Student: Which surface of the target, bacterial NADH-quinone oxidoreductase subunit C, does this 78-residue minibinder cover?

The target sequence is: MDGQAILLRLTSTFGPGIVETHDHHGDPTAVVERSAILEAFRFCRDDPDLRFNVLMDLTAVDYLKYPEREFGPRFEVVYHLYSLPHNHRLRLKVRVEEDDARAPSAVGLWPIANWFEREVWDMFGIRFDGHPDLRRLLMYEEFQGHPLRKDYPVTKRQPLIGPNN

The starting binder is: SAKEEVRRLFRRFLRRFFRWKALQAAGEDTTEARREVKRAAKELIAAVERHGIDAPEYYEMAKEFEEDVNEEERRRRQ

Predicted starting complex, target first:
Amino acid sequence: MDGQAILLRLTSTFGPGIVETHDHHGDPTAVVERSAILEAFRFCRDDPDLRFNVLMDLTAVDYLKYPEREFGPRFEVVYHLYSLPHNHRLRLKVRVEEDDARAPSAVGLWPIANWFEREVWDMFGIRFDGHPDLRRLLMYEEFQGHPLRKDYPVTKRQPLIGPNN
Amino acid sequence: SAKEEVRRLFRRFLRRFFRWKALQAAGEDTTEARREVKRAAKELIAAVERHGIDAPEYYEMAKEFEEDVNEEERRRRQ
Repeated sequence: MDGQAILLRLTSTFGPGIVETHDHHGDPTAVVERSAILEAFRFCRDDPDLRFNVLMDLTAVDYLKYPEREFGPRFEVVYHLYSLPHNHRLRLKVRVEEDDARAPSAVGLWPIANWFEREVWDMFGIRFDGHPDLRRLLMYEEFQGHPLRKDYPVTKRQPLIGPNN
Repeated sequence: SAKEEVRRLFRRFLRRFFRWKALQAAGEDTTEARREVKRAAKELIAAVERHGIDAPEYYEMAKEFEEDVNEEERRRRQ
């Protein structure tokens, strides 16, 4: 299925749950309302023409100090989906506010999300509702702050290898 | 940096491991996917050891997942 057809299938199914779409550089992308994202995941995984059975990547973007997004939600969680049977890809995005930085966990759909969500929590401080054990992955548990946030102090000195315990 | 390299290798290892699992669940050929998991695990372990990074979860996980592949290969030979 080509990128425009995938995006049309999503907009036809979820209507206003799809905030916007584009297919720049052959990378079909849909921004999905947080309230609709879990159902969009199930649809993408299970629809016979979509069959997105692989989560290739799960990342986040901090738009702090980004002029084009000054008044929008601070964070965007980005999901890179791939279909082994159909050899097609899709990028889904969820915008989340700083004062309510959370999204539904994708672990029930793609088990790899367990570790990606821990990494995003660790680096950005975005929570994933329904994650079975959401804790730091790269930094030690006592580490203060979230080092990939744009307002994390550049000169802050904390041990990169934590104390034992 | 060393931590960025370990992070990159860890993410690549995860993608290869779960690609193998997706192929397995679909009943597809897993021969190349299993090789790729073992290669990625060895690269990750070597990077952790080379840089002296205290990353026991990565090391333990890579070992466990590599053993899952080895067990599957033993099963297929029987």

Tutor: It covers a helical stretch bearing the target's Ile112, Trp115, Phe116 and Glu119, a strand with Met56 and Asp57, and a loop with Arg135, Leu137 and Leu138. The binder meets this mix of oily and charged side chains with its first and third helices. Every structure and every verdict on binding here comes from computation, not measurement.

Student: Each step is compared with the best design so far, the current lead. What does K3L do, early in the binder's first helix?

Tutor: It is expected to make little difference, so the starting design remains the lead. The binder's Lys3 hydrogen-bonds to the backbone of target Leu138, whereas leucine rests against the target's Met123, Leu138 and Pro147. Several contacts elsewhere also change, and the gains and losses may simply cancel.

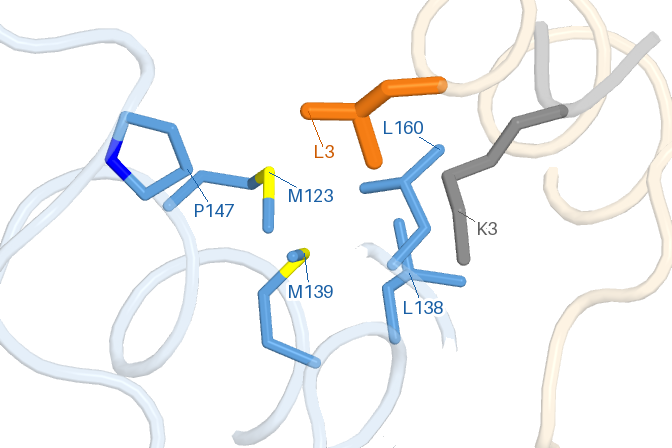
The K3L swap, with the old side chain in gray, the new one in orange, and target residues including Met123, Leu138 and Pro147 in blue. These views use one predicted model apiece and draw its polar contacts as dashes; the text follows the consensus of the predictions, so the two can differ.

Student: What about F65W, in the third helix?

Tutor: That swap is expected to help, and it enters the current lead. Both phenylalanine and tryptophan lie against target Trp115, while binder Arg15 loses its contact with target Met56. The larger ring may cover Trp115 more fully, though the contacts alone don't establish why it ranks higher.

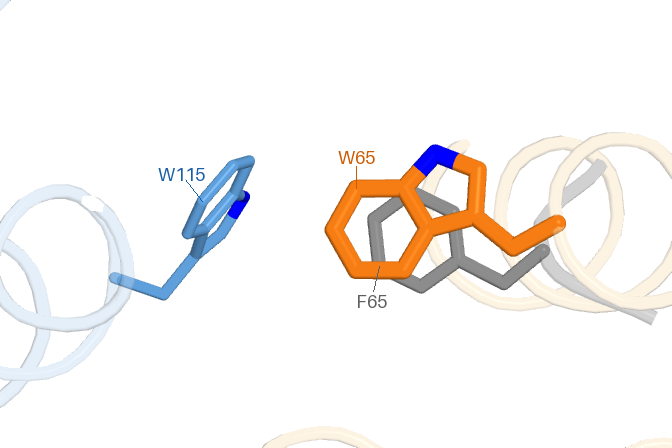
The F65W swap beside target Trp115.

Student: With Trp65 in place, how does Y58L fare on the same helix?

Tutor: It should help too, by the prediction, and is carried forward. The binder's Tyr58 touches target Leu137 and Leu138, while leucine keeps only Leu137. Elsewhere, binder Arg11 gains a hydrogen bond to the backbone of target Leu58, and binder Arg15 regains target Met56. Perhaps the smaller side chain lets the first helix settle more snugly.

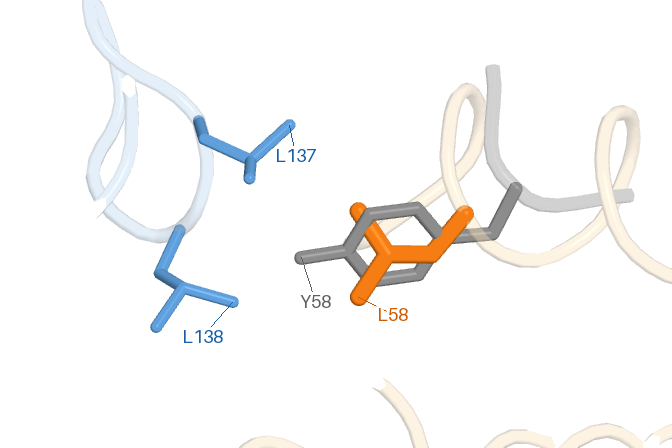
The Y58L swap with target Leu137 and Leu138.

Student: Back on the first helix, what happens with F18I?

Tutor: It is expected to hurt, so the lead keeps Phe18. That ring sits against the target's Pro111, Ile112 and Trp115. Isoleucine keeps Ile112 but trades the other two for Met56 and Phe116. The binder shifts, and its Leu14, Arg15 and Leu23 each lose a contact. A branched side chain seems a poor substitute for the flat ring.

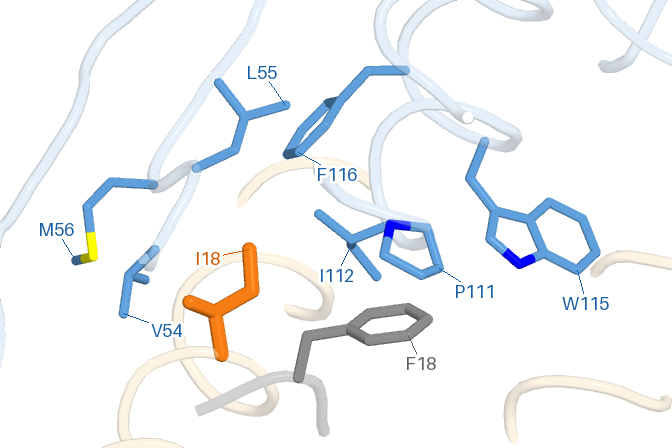
The F18I swap among target Met56, Pro111, Ile112, Trp115 and Phe116.

Student: And R15F, about a turn earlier?

Tutor: The prediction is that it hurts, and Arg15 stays. In the current lead, this arginine leans on target Met56 and forms a salt bridge with target Asp57. Phenylalanine preserves the Met56 contact but cannot pair with a negative charge, which probably accounts for the drop.

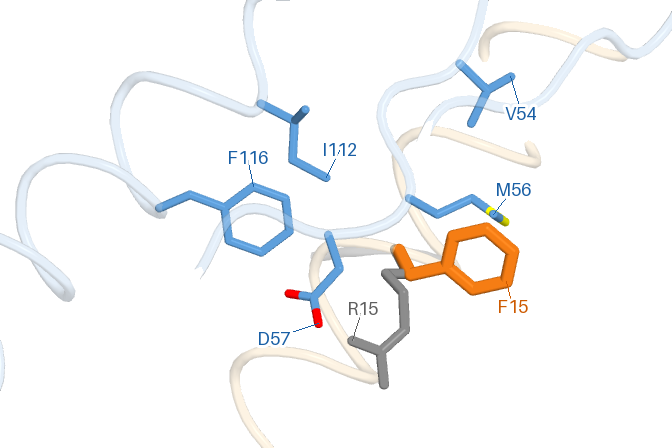
The R15F swap near target Val54, Met56 and Asp57.

Student: How does methionine do at binder position 18, in F18M?

Tutor: It is expected to hurt badly and is set aside. The binder has no reliable modelled placement, so I can't describe new contacts. A flexible chain may fail to replace the ring's broad fit against target Pro111, Ile112 and Trp115.

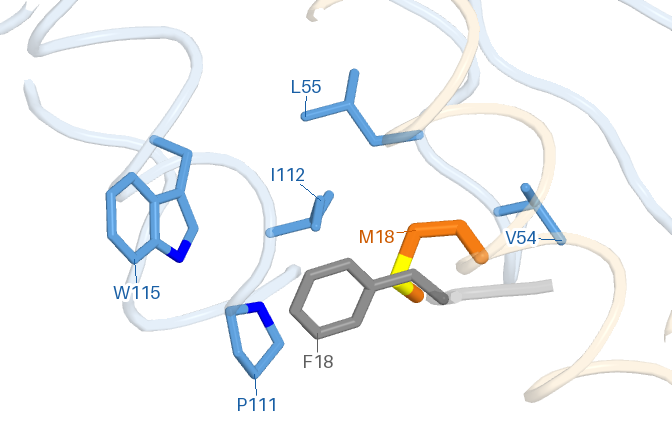
The F18M swap with target Pro111, Ile112 and Trp115.

Student: What about alanine there, F18A?

Tutor: This also hurts predicted binding a great deal, leaving the lead unchanged. Of the ring's three target partners, alanine reaches only Ile112. The binder's Arg7 and Phe10 pick up contacts elsewhere, but these apparently cannot compensate for losing Pro111 and Trp115.

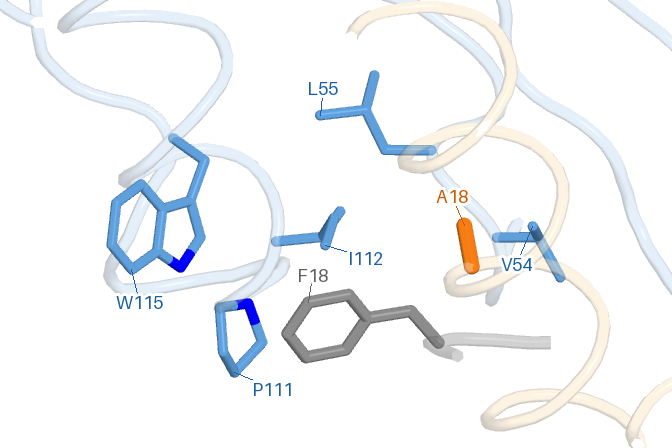
The F18A swap facing target Pro111, Ile112 and Trp115.

Student: The next step is R11Y, also in the first helix. What comes of it?

Tutor: Expect it to hurt severely, so Arg11 is retained. The arginine forms salt bridges with target Asp57 and Glu119, hydrogen-bonds to the backbone of target Leu58, and lies along Phe116. With tyrosine, the binder's position is too uncertain to read contacts from. A bulky neutral ring is presumably ill suited to a site between two acids.

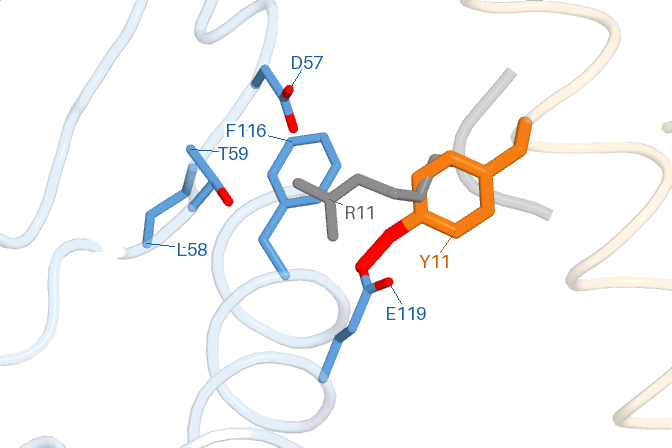
The R11Y swap with target Asp57, Leu58, Phe116 and Glu119.

Student: And its neighbour, with F10Y?

Tutor: That swap is expected to hurt greatly and is not kept. The binder's Phe10 nestles against target Trp115 and Leu137. Tyrosine holds on to Leu137 but exchanges the packing against Trp115 for a hydrogen bond to its backbone. Accommodating the hydroxyl, and stripping water from it, may cost more than the new bond returns.

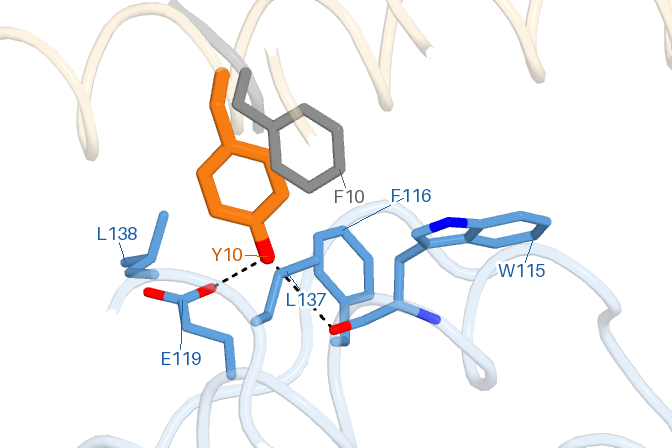
The F10Y swap beside target Trp115, Glu119 and Leu137.

Student: What does R19I do, farther along that helix?

Tutor: It is expected to help, and Ile19 joins Leu58 and Trp65 in the current lead. The binder's Arg19 only grazes target Tyr82 and Leu84, whereas isoleucine settles against target Met56. The likely benefit is that a long, charged side chain with little to do gives way to a compact hydrophobic contact.

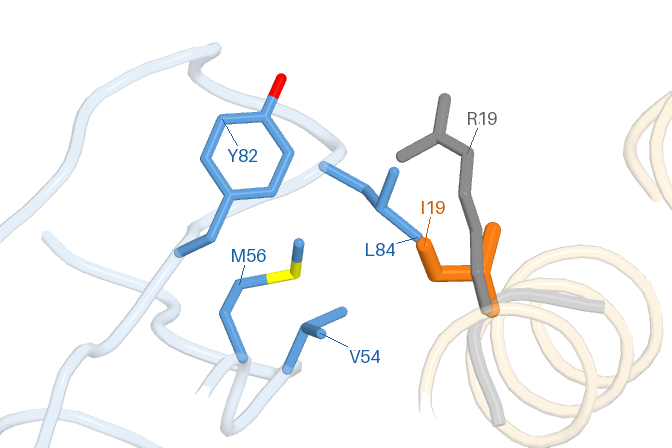
The R19I swap with target Val54, Met56, Tyr82 and Leu84.

Student: On that new lead, how does R11T turn out?

Tutor: Threonine is predicted to hurt, so arginine stays. The short side chain just brushes target Phe116 and Glu119, and both salt bridges and the backbone hydrogen bond disappear. Binder Arg15 gains a hydrogen bond to the backbone of target Met56, which may soften the loss. Both replacements at position 11 suggest a need for reach and positive charge.

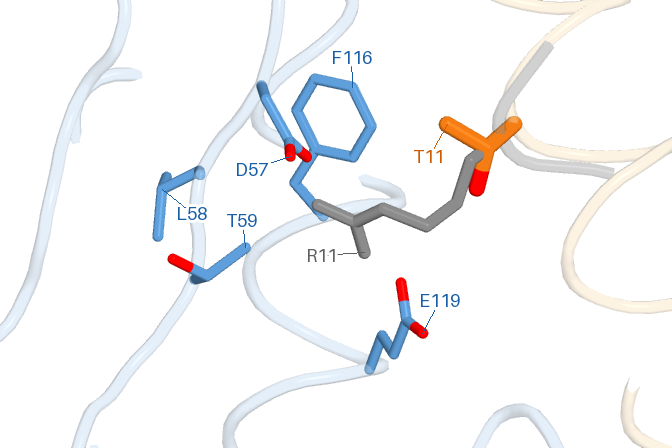
The R11T swap near target Asp57, Phe116 and Glu119.

Student: What if binder position 18 becomes glutamine, F18Q?

Tutor: It is expected to hurt, and the lead stands. Glutamine touches target Ile112 but misses Pro111 and Trp115. Binder Arg11 also stops packing against target Glu119, while Arg7 and Phe10 add contacts. These changes don't explain why the setback is milder than with alanine.

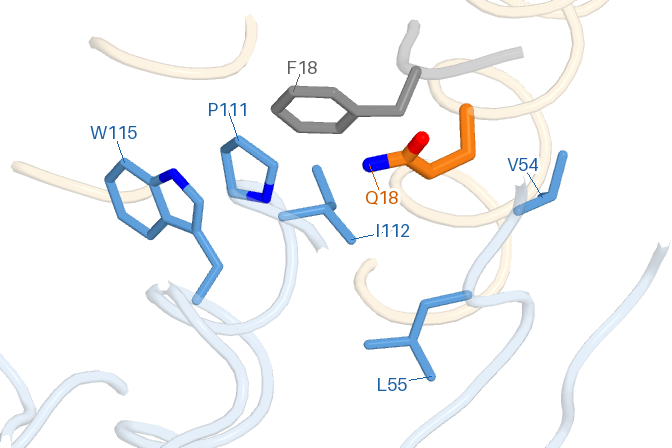
The F18Q swap with target Pro111, Ile112 and Trp115.

Student: And glutamine earlier in the first helix, R7Q?

Tutor: Predicted binding is about the same, and the lead keeps Arg7. Both side chains lie against target Glu119 and Leu138, and glutamine replaces the salt bridge to Glu119 with a hydrogen bond. A neutral polar partner therefore seems sufficient here.

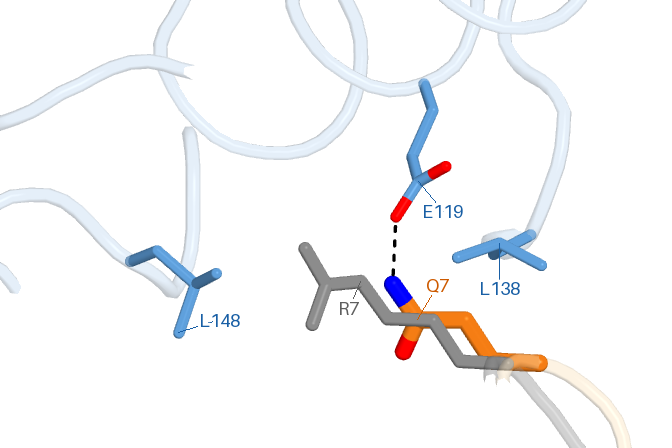
The R7Q swap beside target Glu119, Leu138 and Leu148.

Student: How does F18M fare now that the binder carries Ile19?

Tutor: Again it is expected to hurt badly, so Phe18 remains. This time the modelled methionine can be placed, and it touches only target Ile112. Binder Trp65 also reaches Ile112, among other small changes, but neither these nor Ile19 appear to make up for the missing ring.

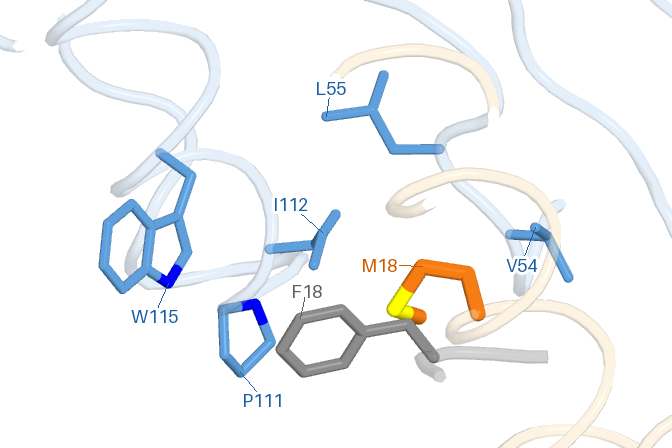
The F18M swap amid target Val54, Pro111, Ile112 and Trp115.

Student: Over on the third helix, what is the effect of E57V?

Tutor: It hurts sharply in the prediction and is dropped. The binder's Glu57 forms salt bridges with target Arg118 and Arg135, while valine makes no lasting contact with the target. Leaving those two positive charges without their acidic partner is the likely cause.

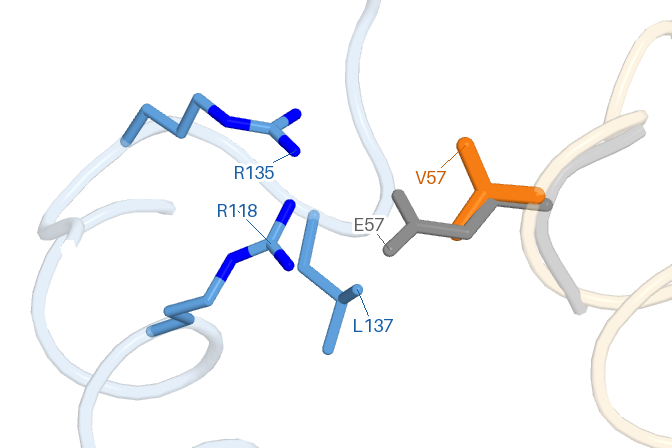
The E57V swap with target Arg118, Arg135 and Leu137.

Student: What about aspartate at binder position 18, F18D?

Tutor: That is expected to hurt a great deal, and the lead is unchanged. Aspartate touches target Val54 and Ile112 and hydrogen-bonds to the backbone of Leu55, but gives up Pro111 and Trp115. Like every other replacement here, it loses those two contacts, and placing a charge on an oily patch may add to the cost.

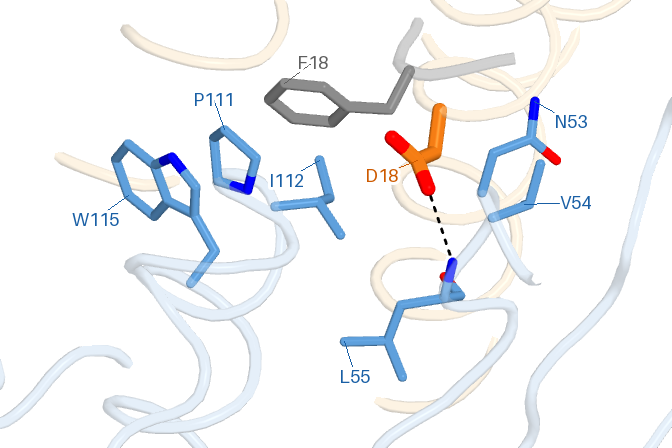
The F18D swap among target Val54, Leu55, Pro111, Ile112 and Trp115.

Student: Which design ranks best overall?

Tutor: The one combining Y58L/F65W/R19I. It is predicted to bind far better than the start, and its interface is modelled with confidence.

Its sequence is: SAKEEVRRLFRRFLRRFFIWKALQAAGEDTTEARREVKRAAKELIAAVERHGIDAPELYEMAKEWEEDVNEEERRRRQ

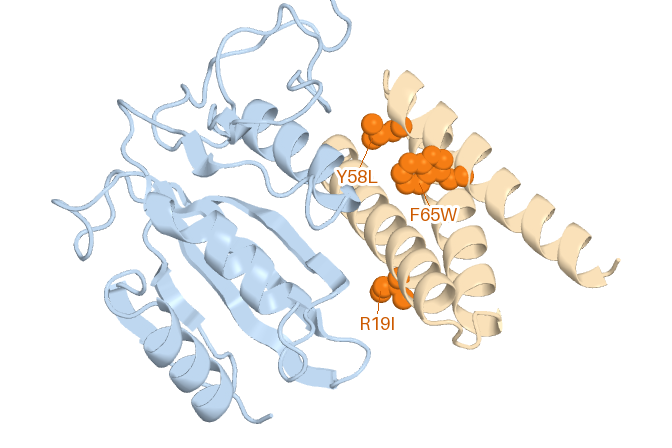
The whole final complex, with the target in pale blue, the binder in pale orange, and the side chains changed by Y58L/F65W/R19I as orange spheres.

Student: So what does this target want from a binder?

Tutor: The predictions favor a hydrophobic cluster around target Trp115, built from the binder's Phe10, Leu14, Phe18, Met61 and Trp65, although positions 14 and 61 are never varied. Phenylalanine outranks every alternative tried at 10 and 18, while tryptophan is preferred at 65. On either side, compact hydrophobic residues do well: binder Ile19 against target Met56, and binder Leu58 against target Leu137.

They also favor two charged anchors, binder Arg11 for target Asp57 and Glu119, and binder Glu57 for target Arg118 and Arg135. Arginine is preferred to phenylalanine at binder position 15, while position 7 tolerates glutamine and position 3 tolerates leucine. The changes to avoid, on these predictions, are neutralizing either anchor, adding a hydroxyl to Phe10, and giving up the ring at position 18.